Interviewer: Let's open on the starting design, a nanobody aimed at the ribosome hibernation promoting factor from Neisseriaceae, or possibly one domain of it. Residues are numbered straight along each chain.
Target sequence: MNPKITGLNFDVTEAIKNYVSEKLERINRHAANVISVTITLSVEKVNQKAEADLHLAGKDLHVEAVEQDMYAAIDVLMDKLDRAVLKHKEKSNDTRAPRPADVVGTEQE
Starting nanobody: DVQLVESGGGSVQAGGSLRLSCAASGKDVSVTVMGWFRQAPGKEREGVAAGHRYDGRTYYADSVKGRFTVSLDNAENTVYLQMNSLKPEDTALYYCAATDRYPRRPLRPEKYDYWGQGTQVTVSS

A model of the two together, with the target as the first chain:
Amino acid sequence: MNPKITGLNFDVTEAIKNYVSEKLERINRHAANVISVTITLSVEKVNQKAEADLHLAGKDLHVEAVEQDMYAAIDVLMDKLDRAVLKHKEKSNDTRAPRPADVVGTEQE
Amino acid sequence: DVQLVESGGGSVQAGGSLRLSCAASGKDVSVTVMGWFRQAPGKEREGVAAGHRYDGRTYYADSVKGRFTVSLDNAENTVYLQMNSLKPEDTALYYCAATDRYPRRPLRPEKYDYWGQGTQVTVSS
């Protein structure tokens, strides 16, 4: 998986890039349908914010986390992302006949 | 799946020095923080020192600041603890620990996923 990592008022160091990439590799093991990932890292006053926009087959996901340290924000972001990906995978494995409206949704957690 | 192997323990006189090392191995080794913990008989396990693999930050218990130094070798997935000016109070079983997350409290053991079997450090008066 080759994420796009962007900083807004935040210097995206090689250490941060490596950290994000290694965390996303673990999520990729769960998520067979990941098309793309965009990570945005920003600072607003004292808050360190990490955001992810994840494009899965049939669904777009947005998650975010705010902490006092960017590595902590990335950890919480990855927890939310992993949970959202697993929740999406469980719905995809549902053996009930799909209804036309069931295949569209956007989730934020 | 991370395995931790400690070495460097032993006996030393007060005022002496020891250097502990701990190598992490396994398939797909990925650790964010490695740390040292210790447990004396009849006491609870306590955090001693920890190092952040990615940005090099370090953390120390107040009782060891200025005497102990933690360092990491990322190429070898190895953490070291240089222990100087040792005191009898430093006598304990020393454990290496690792986690793939940034723990909110790096010297608290509950967030560490992997543990070594420990190496004994004994400091005589």
How does it sit?

Designer: It lies across the target's helices, using all three of its binding loops. In CDR1, Thr32 rests on the target's Tyr19. In CDR2, His52, Tyr54 and Asp55 all touch the target's Tyr71; Tyr54 also reaches Asn18 and Tyr19 and hydrogen-bonds to Glu22, while Arg57 forms a salt bridge with Asp69. In CDR3, the backbone of Asp100 hydrogen-bonds to the target's Lys23, Arg101 pairs with Asp79 and lies against Asp75, and Tyr102 covers Asp69, Tyr71 and Ala72, with its backbone bonded to Asp75. The structures are computed, and every verdict on binding comes from a predicted interface, not a measurement.

Interviewer: The first variant changes the end of CDR2. Rate Arg57→Tyr: is it predicted to help, hurt, or stay neutral?

Designer: It hurts, by a large margin in the prediction. Arg57 holds the target's Asp69 through a salt bridge, and with Tyr57 the model finds no placement it trusts. Tyrosine brings an aromatic ring but no positive charge to answer the aspartate, which probably matters here. The template stays as it is.

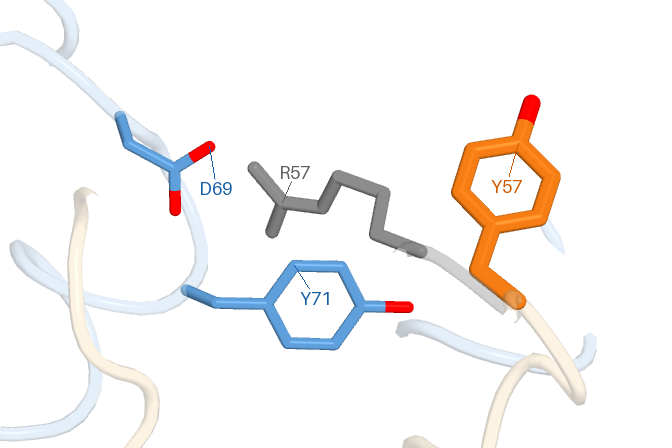
Arg57→Tyr in close-up, with the old side chain in gray, the new one in orange and the target's Asp69 and Tyr71 in blue. Dashes in these pictures mark polar contacts in a single prediction; the text follows the consensus of the predictions, so the two can differ.

Interviewer: Staying in CDR2, does Asp55→Ile make the predicted association less stable?

Designer: Yes, much less stable in the prediction. Asp55 lies against the target's Tyr71, so a greasy side chain might look like a natural partner for that ring. Yet the modelled complex loses its definition with Ile55. The mutation removes a negative charge, but no contact shows what that charge does, so the reason stays open. The template is unchanged.

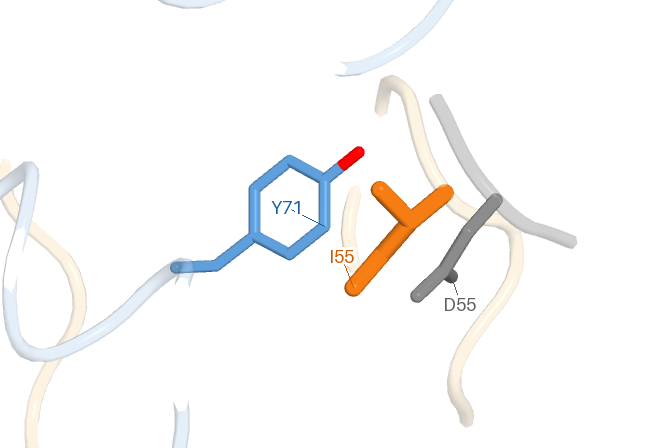
Asp55→Ile in close-up beside the target's Tyr71.

Interviewer: Now CDR3. Does Tyr102→Arg favour or disfavour predicted binding?

Designer: It disfavours it strongly, according to the prediction. Tyr102 spreads over the target's Asp69, Tyr71 and Ala72, and its backbone bonds to Asp75. Arginine could in principle pair with those aspartates, but the model settles on no reliable pose for it. A likely reason is the loss of the flat aromatic ring beside Tyr71. The mutation is dropped.

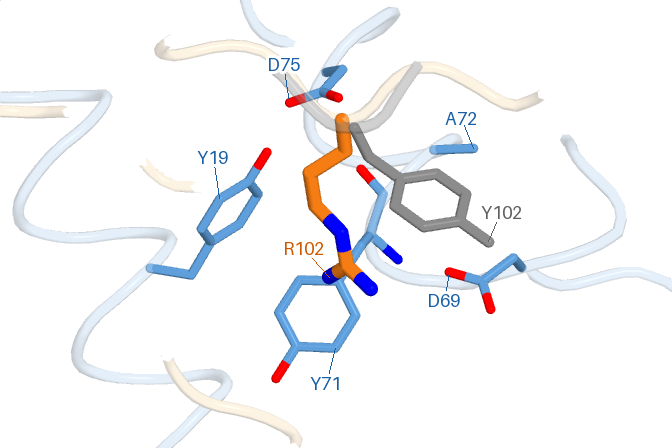
Tyr102→Arg laid onto the template's pose, with the target's Tyr19, Asp69, Tyr71, Ala72 and Asp75.

Interviewer: Over to CDR1. How would you classify the predicted effect of Ser30→Met on affinity: enhancing, neutral, or detrimental?

Designer: Enhancing, and plainly so in the prediction. Ser30 only grazes the target's Glu22 and Arg26. Met30 lies across Tyr19, Glu22, Lys23 and Arg26, probably because its longer, nonpolar side chain can cover the ring and the carbon chains of its neighbours. Nearby, the binder's Asp28 gains a salt bridge with the target's Arg29, while Tyr102 gives up Ala72. Met30 joins the template.

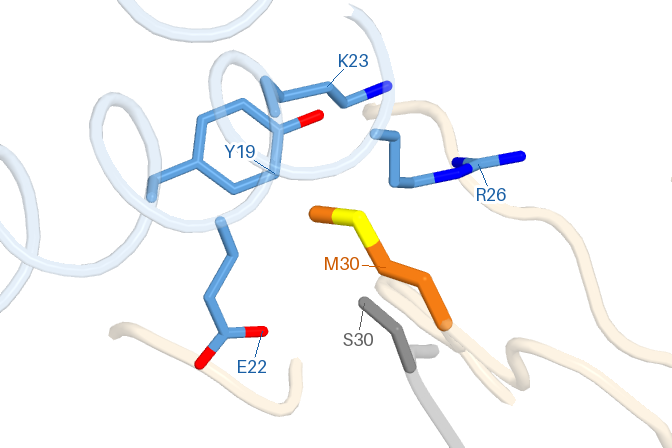
Ser30→Met in close-up with the target's Tyr19, Glu22, Lys23 and Arg26.

Interviewer: With Met30 in place, what is the expected binding outcome of Arg57→Ser?

Designer: Probably diminished binding, a plain step down in the prediction. Arg57 still pairs with the target's Asp69 in this template, whereas Ser57 keeps no lasting contact. Serine is short and uncharged, so it likely cannot replace that attraction. Arg57 stays.

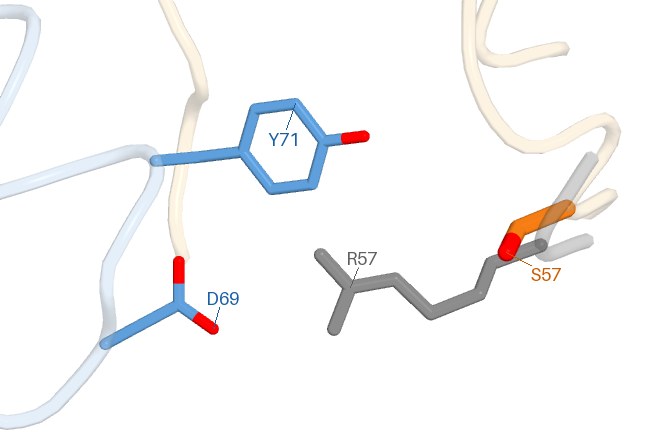
Arg57→Ser in close-up with the target's Asp69 and Tyr71.

Interviewer: And Arg101→Asn in CDR3: how does its expected binding compare with the template's?

Designer: It is likely impaired, again plainly but not drastically. Arg101 touches the target's Asp75 and forms a salt bridge with Asp79. Asn101 keeps the Asp75 contact and picks up a hydrogen bond to Lys23, but the salt bridge is gone. The new bond apparently doesn't make up for the lost charge pairing. The template keeps Arg101.

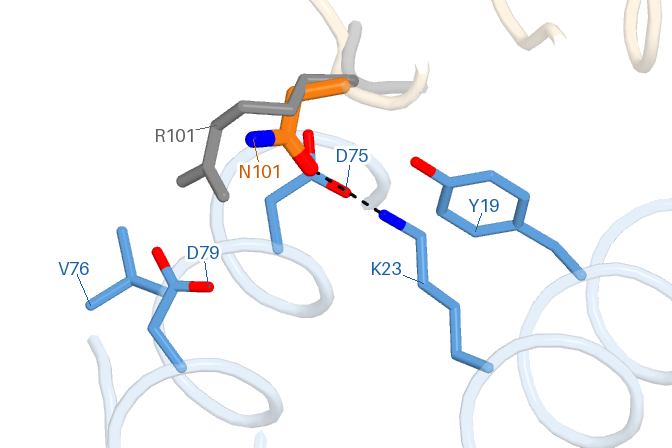
Arg101→Asn in close-up with the target's Tyr19, Lys23, Asp75, Val76 and Asp79.

Interviewer: Back to position 102. Rate Tyr102→Trp: does the prediction say it helps, hurts, or is neutral?

Designer: It helps, and the predicted gain is large. In this template Tyr102 lies against the target's Tyr71, with its backbone bonded to Asp75. Trp102 covers Ala15, Tyr19 and Tyr71, and its backbone bonds to both Tyr19 and Asp75. The larger aromatic surface probably suits this tyrosine-lined patch. Asp100 also gains a salt bridge with Lys23 and a backbone hydrogen bond to Tyr19. There is a price: Asp55 leaves Tyr71, and Arg57 loses its salt bridge with Asp69. Trp102 joins Met30 in the template.

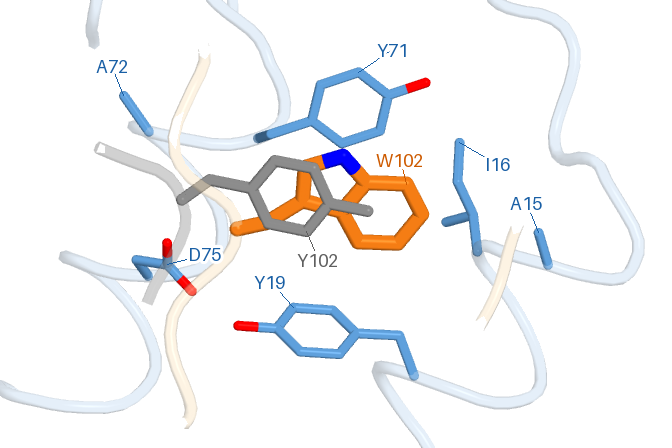
Tyr102→Trp in close-up with the target's Ala15, Ile16, Tyr19, Tyr71, Ala72 and Asp75.

Interviewer: Asp55 has now let go of Tyr71. Does Asp55→Ser make the predicted association less stable?

Designer: Yes, far less stable as modelled. That is surprising, because Asp55 now merely brushes the target's Ala15. Even so, the variant has no dependable predicted pose. The contacts don't explain why so marginal a residue should matter this much. Asp55 is kept.

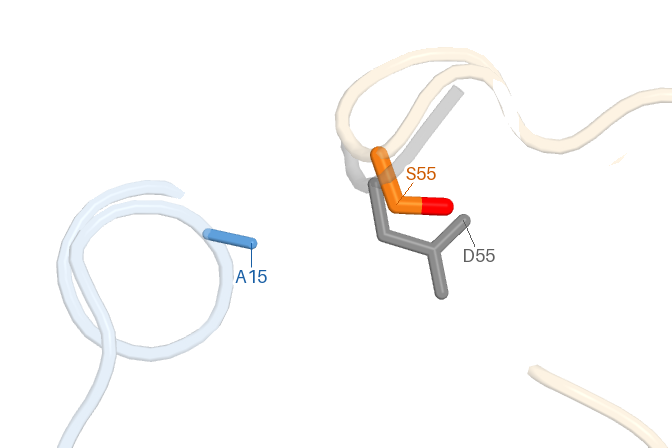
Asp55→Ser laid onto the template's pose, near the target's Ala15.

Interviewer: Does Asp28→Leu, in CDR1, favour or disfavour predicted binding?

Designer: It disfavours it, with a large predicted loss. Asp28 forms a salt bridge with the target's Arg29. Leu28 has no charge to offer that arginine, a plausible reason why the model no longer places the complex with confidence. The template stands.

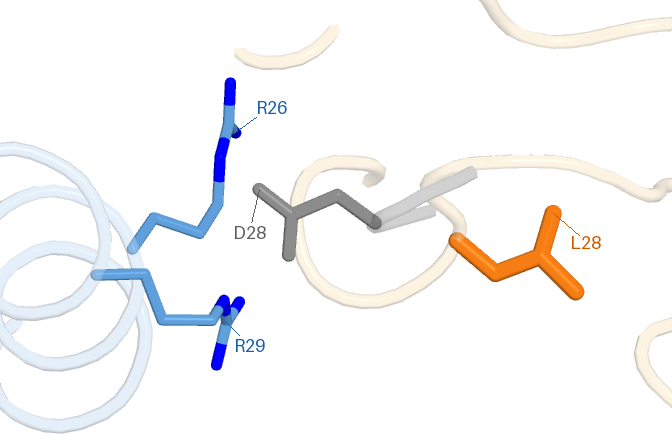
Asp28→Leu laid onto the template's pose, with the target's Arg26 and Arg29.

Interviewer: Then keep the charge. Is Asp28→Glu enhancing, neutral, or detrimental to predicted affinity?

Designer: Detrimental, and again by a wide margin in the prediction. Glu28 keeps the salt bridge with the target's Arg29 and even lies against it, so the local contacts look as good as before. They don't account for the drop. Glutamate is one carbon longer than aspartate, but whether that is the cause can't be read from this model. Asp28 remains.

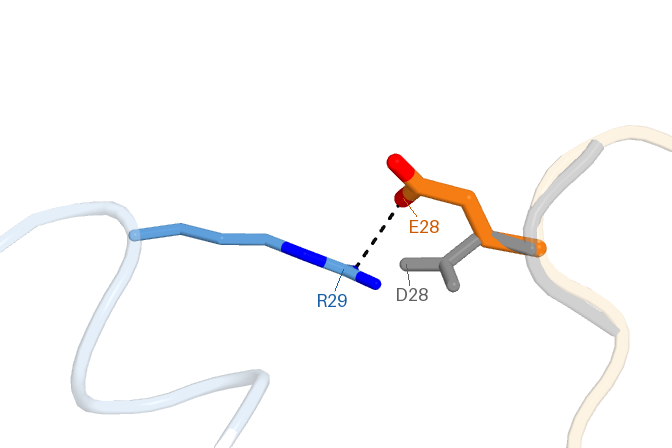
Asp28→Glu in the variant's pose, with the old binder laid onto it and the target's Arg29 shown.

Interviewer: What is the expected binding outcome of Thr32→Met, also in CDR1?

Designer: Probably much diminished binding. Thr32 touches the target's Tyr19; Met32 keeps that and adds Tyr71. Elsewhere in the binder, His52 and Asp55 come back to Tyr71, and Arg57 recovers its salt bridge with Asp69. In exchange, Met30 loses Tyr19, and Asp100 loses both its backbone bond to Tyr19 and its salt bridge with Lys23. The bulkier side chain may be disturbing its neighbours, so that extra contacts in one place cost better ones in another. Thr32 stays.

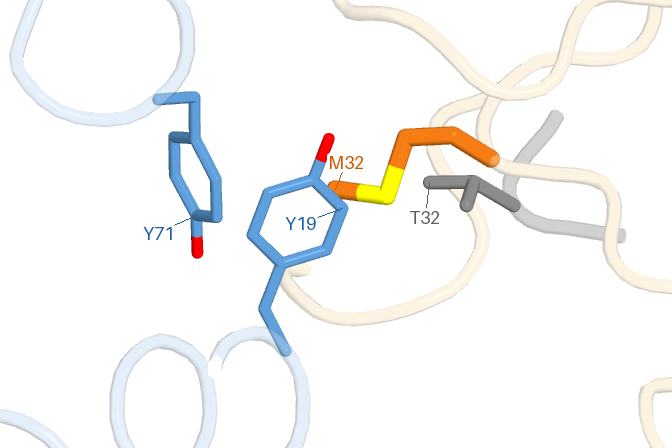
Thr32→Met in close-up with the target's Tyr19 and Tyr71.

Interviewer: Asp55 again. How does the expected binding of Asp55→Thr compare with the template's?

Designer: It is likely impaired, and heavily. Threonine is small and polar, yet the model cannot settle the complex with it. Isoleucine, serine and threonine all lack aspartate's negative charge, so the charge may matter, though the slight brush with the target's Ala15 doesn't show how. The mutation is set aside.

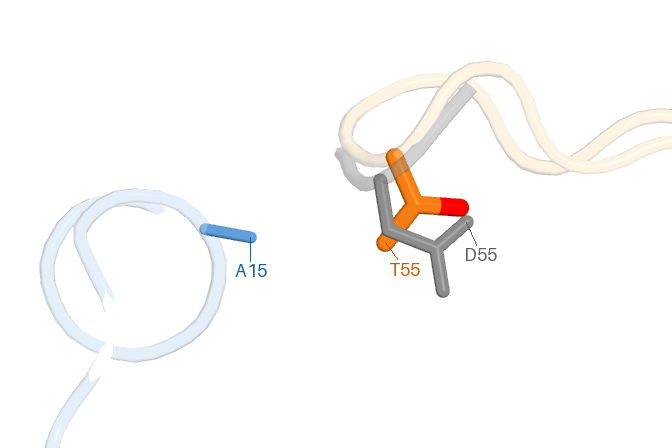
Asp55→Thr laid onto the template's pose, near the target's Ala15.

Interviewer: Met30 sits near two basic residues, Lys23 and Arg26. Rate Met30→Glu: predicted to help, hurt, or stay neutral?

Designer: It hurts, badly, in the prediction. Met30 covers the target's Tyr19, Glu22, Lys23 and Arg26. Glu30 might be expected to pair with the basic residues, but no trustworthy pose emerges. It would place a charge where a nonpolar chain covers Tyr19, and close to the like-charged Glu22, which probably counts against it. Met30 is retained.

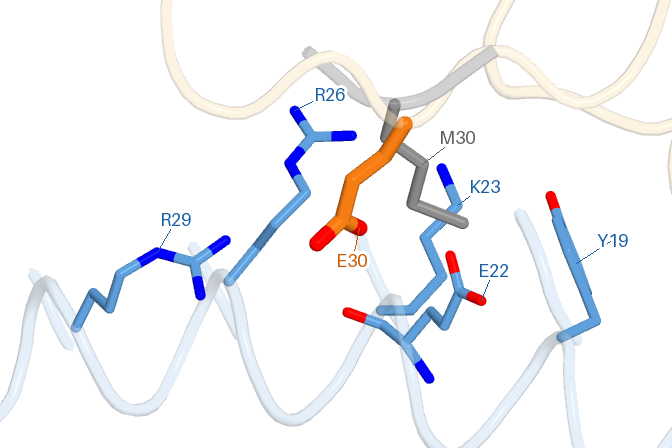
Met30→Glu laid onto the template's pose, with the target's Tyr19, Glu22, Lys23, Arg26 and Arg29.

Interviewer: In CDR2, does Tyr54→Glu make the predicted association less stable?

Designer: Yes, much less stable by the model's account. Tyr54 lies over the target's Ala15, Asn18, Tyr19 and Glu22, and hydrogen-bonds to Glu22. Glu54 gives up the aromatic ring and brings a negative charge towards another one, a likely source of trouble. The predicted complex is left without a clear arrangement, and the template holds.

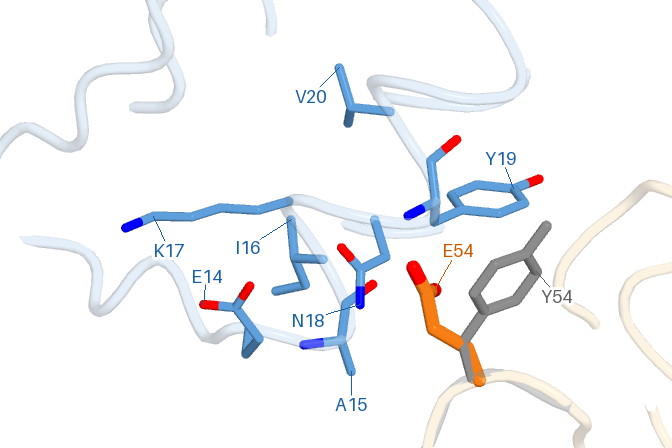
Tyr54→Glu laid onto the template's pose, with the target's Glu14, Ala15, Ile16, Lys17, Asn18, Tyr19 and Val20.

Interviewer: Does Arg101→Tyr favour or disfavour predicted binding?

Designer: It disfavours it, with a large predicted loss. Arg101 still touches the target's Asp75 and pairs with Asp79. Like asparagine earlier, tyrosine cannot supply the positive charge that Asp79 appears to call for, and here the model doesn't commit to a pose at all. Arg101 is kept.

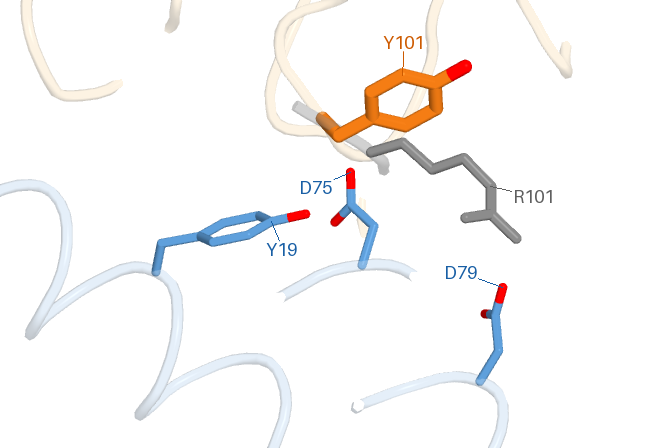
Arg101→Tyr laid onto the template's pose, with the target's Tyr19, Asp75 and Asp79.

Interviewer: Is Tyr54→His, which keeps a ring, enhancing, neutral, or detrimental to predicted affinity?

Designer: Detrimental, with another large predicted drop. Histidine is aromatic and polar, but its ring is smaller and lacks tyrosine's hydroxyl. It probably can't match both the broad cover over the target's Ala15, Asn18 and Tyr19 and the hydrogen bond to Glu22. No convincing pose results, so Tyr54 stays.

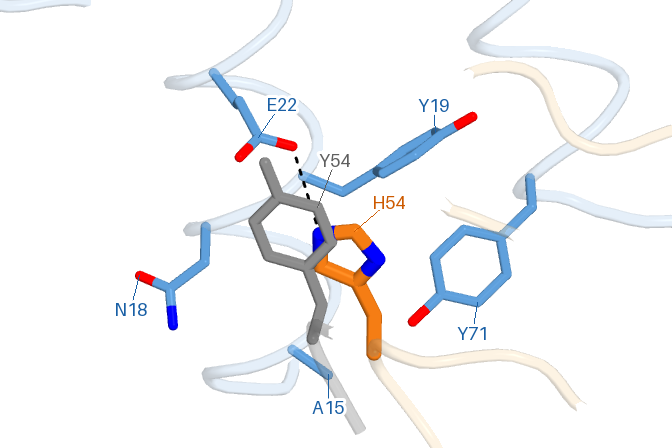
Tyr54→His in close-up with the target's Ala15, Asn18, Tyr19, Glu22 and Tyr71.

Interviewer: Which design stands at the end?

Designer: The template carrying Ser30→Met and Tyr102→Trp. It is predicted to bind far better than the starting design, though the modelled interface earns only moderate confidence.
Final nanobody: DVQLVESGGGSVQAGGSLRLSCAASGKDVMVTVMGWFRQAPGKEREGVAAGHRYDGRTYYADSVKGRFTVSLDNAENTVYLQMNSLKPEDTALYYCAATDRWPRRPLRPEKYDYWGQGTQVTVSS

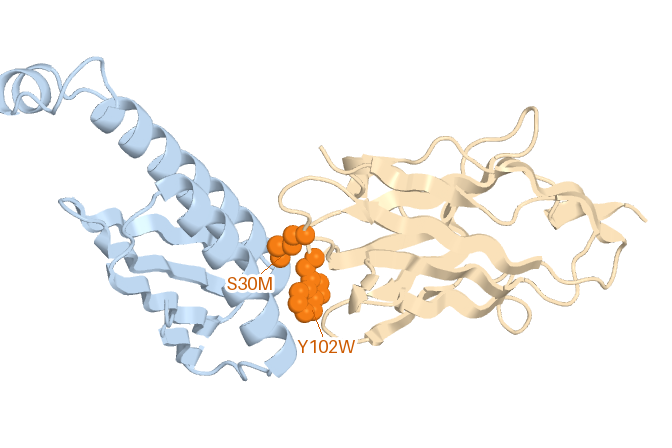
The whole final complex, with the target in pale blue, the binder in pale orange and the side chains that differ from the start, Met30 and Trp102, as orange spheres.

Interviewer: So what does this target want from a binder?

Designer: The predictions favor aromatic and nonpolar cover over the target's Tyr19 and its surroundings, framed by well-placed charges. At binder position 102, a large aromatic suits the patch formed by Ala15, Tyr19 and Tyr71: tryptophan beats tyrosine, and arginine fails. At 54, tyrosine serves best, giving both a broad ring and a hydrogen bond to the target's Glu22; neither glutamate nor histidine replaces it. At 30, a long nonpolar side chain does better than serine or glutamate.

The charges have their places too. Position 101 wants arginine facing the target's Asp79 and Asp75. Position 28 wants aspartate facing Arg29, and even glutamate is predicted to be much worse, for reasons the contacts leave unclear. Position 55 also favors aspartate over the three uncharged residues tried, again without a visible cause. At 32, threonine is preferred to the bulkier methionine.

Arg57 calls for more caution. Replacing it hurts in the earlier templates, where it pairs with the target's Asp69, but that salt bridge is absent from the final model, and no mutation there is tested alongside Trp102.

What to avoid, then, is giving up the charge at 101, putting acidic side chains at 30 or 54 near the target's Glu22, and judging a mutation by its own new contacts alone. Met32 gains a contact and Glu28 keeps its salt bridge, yet both are predicted to bind far worse.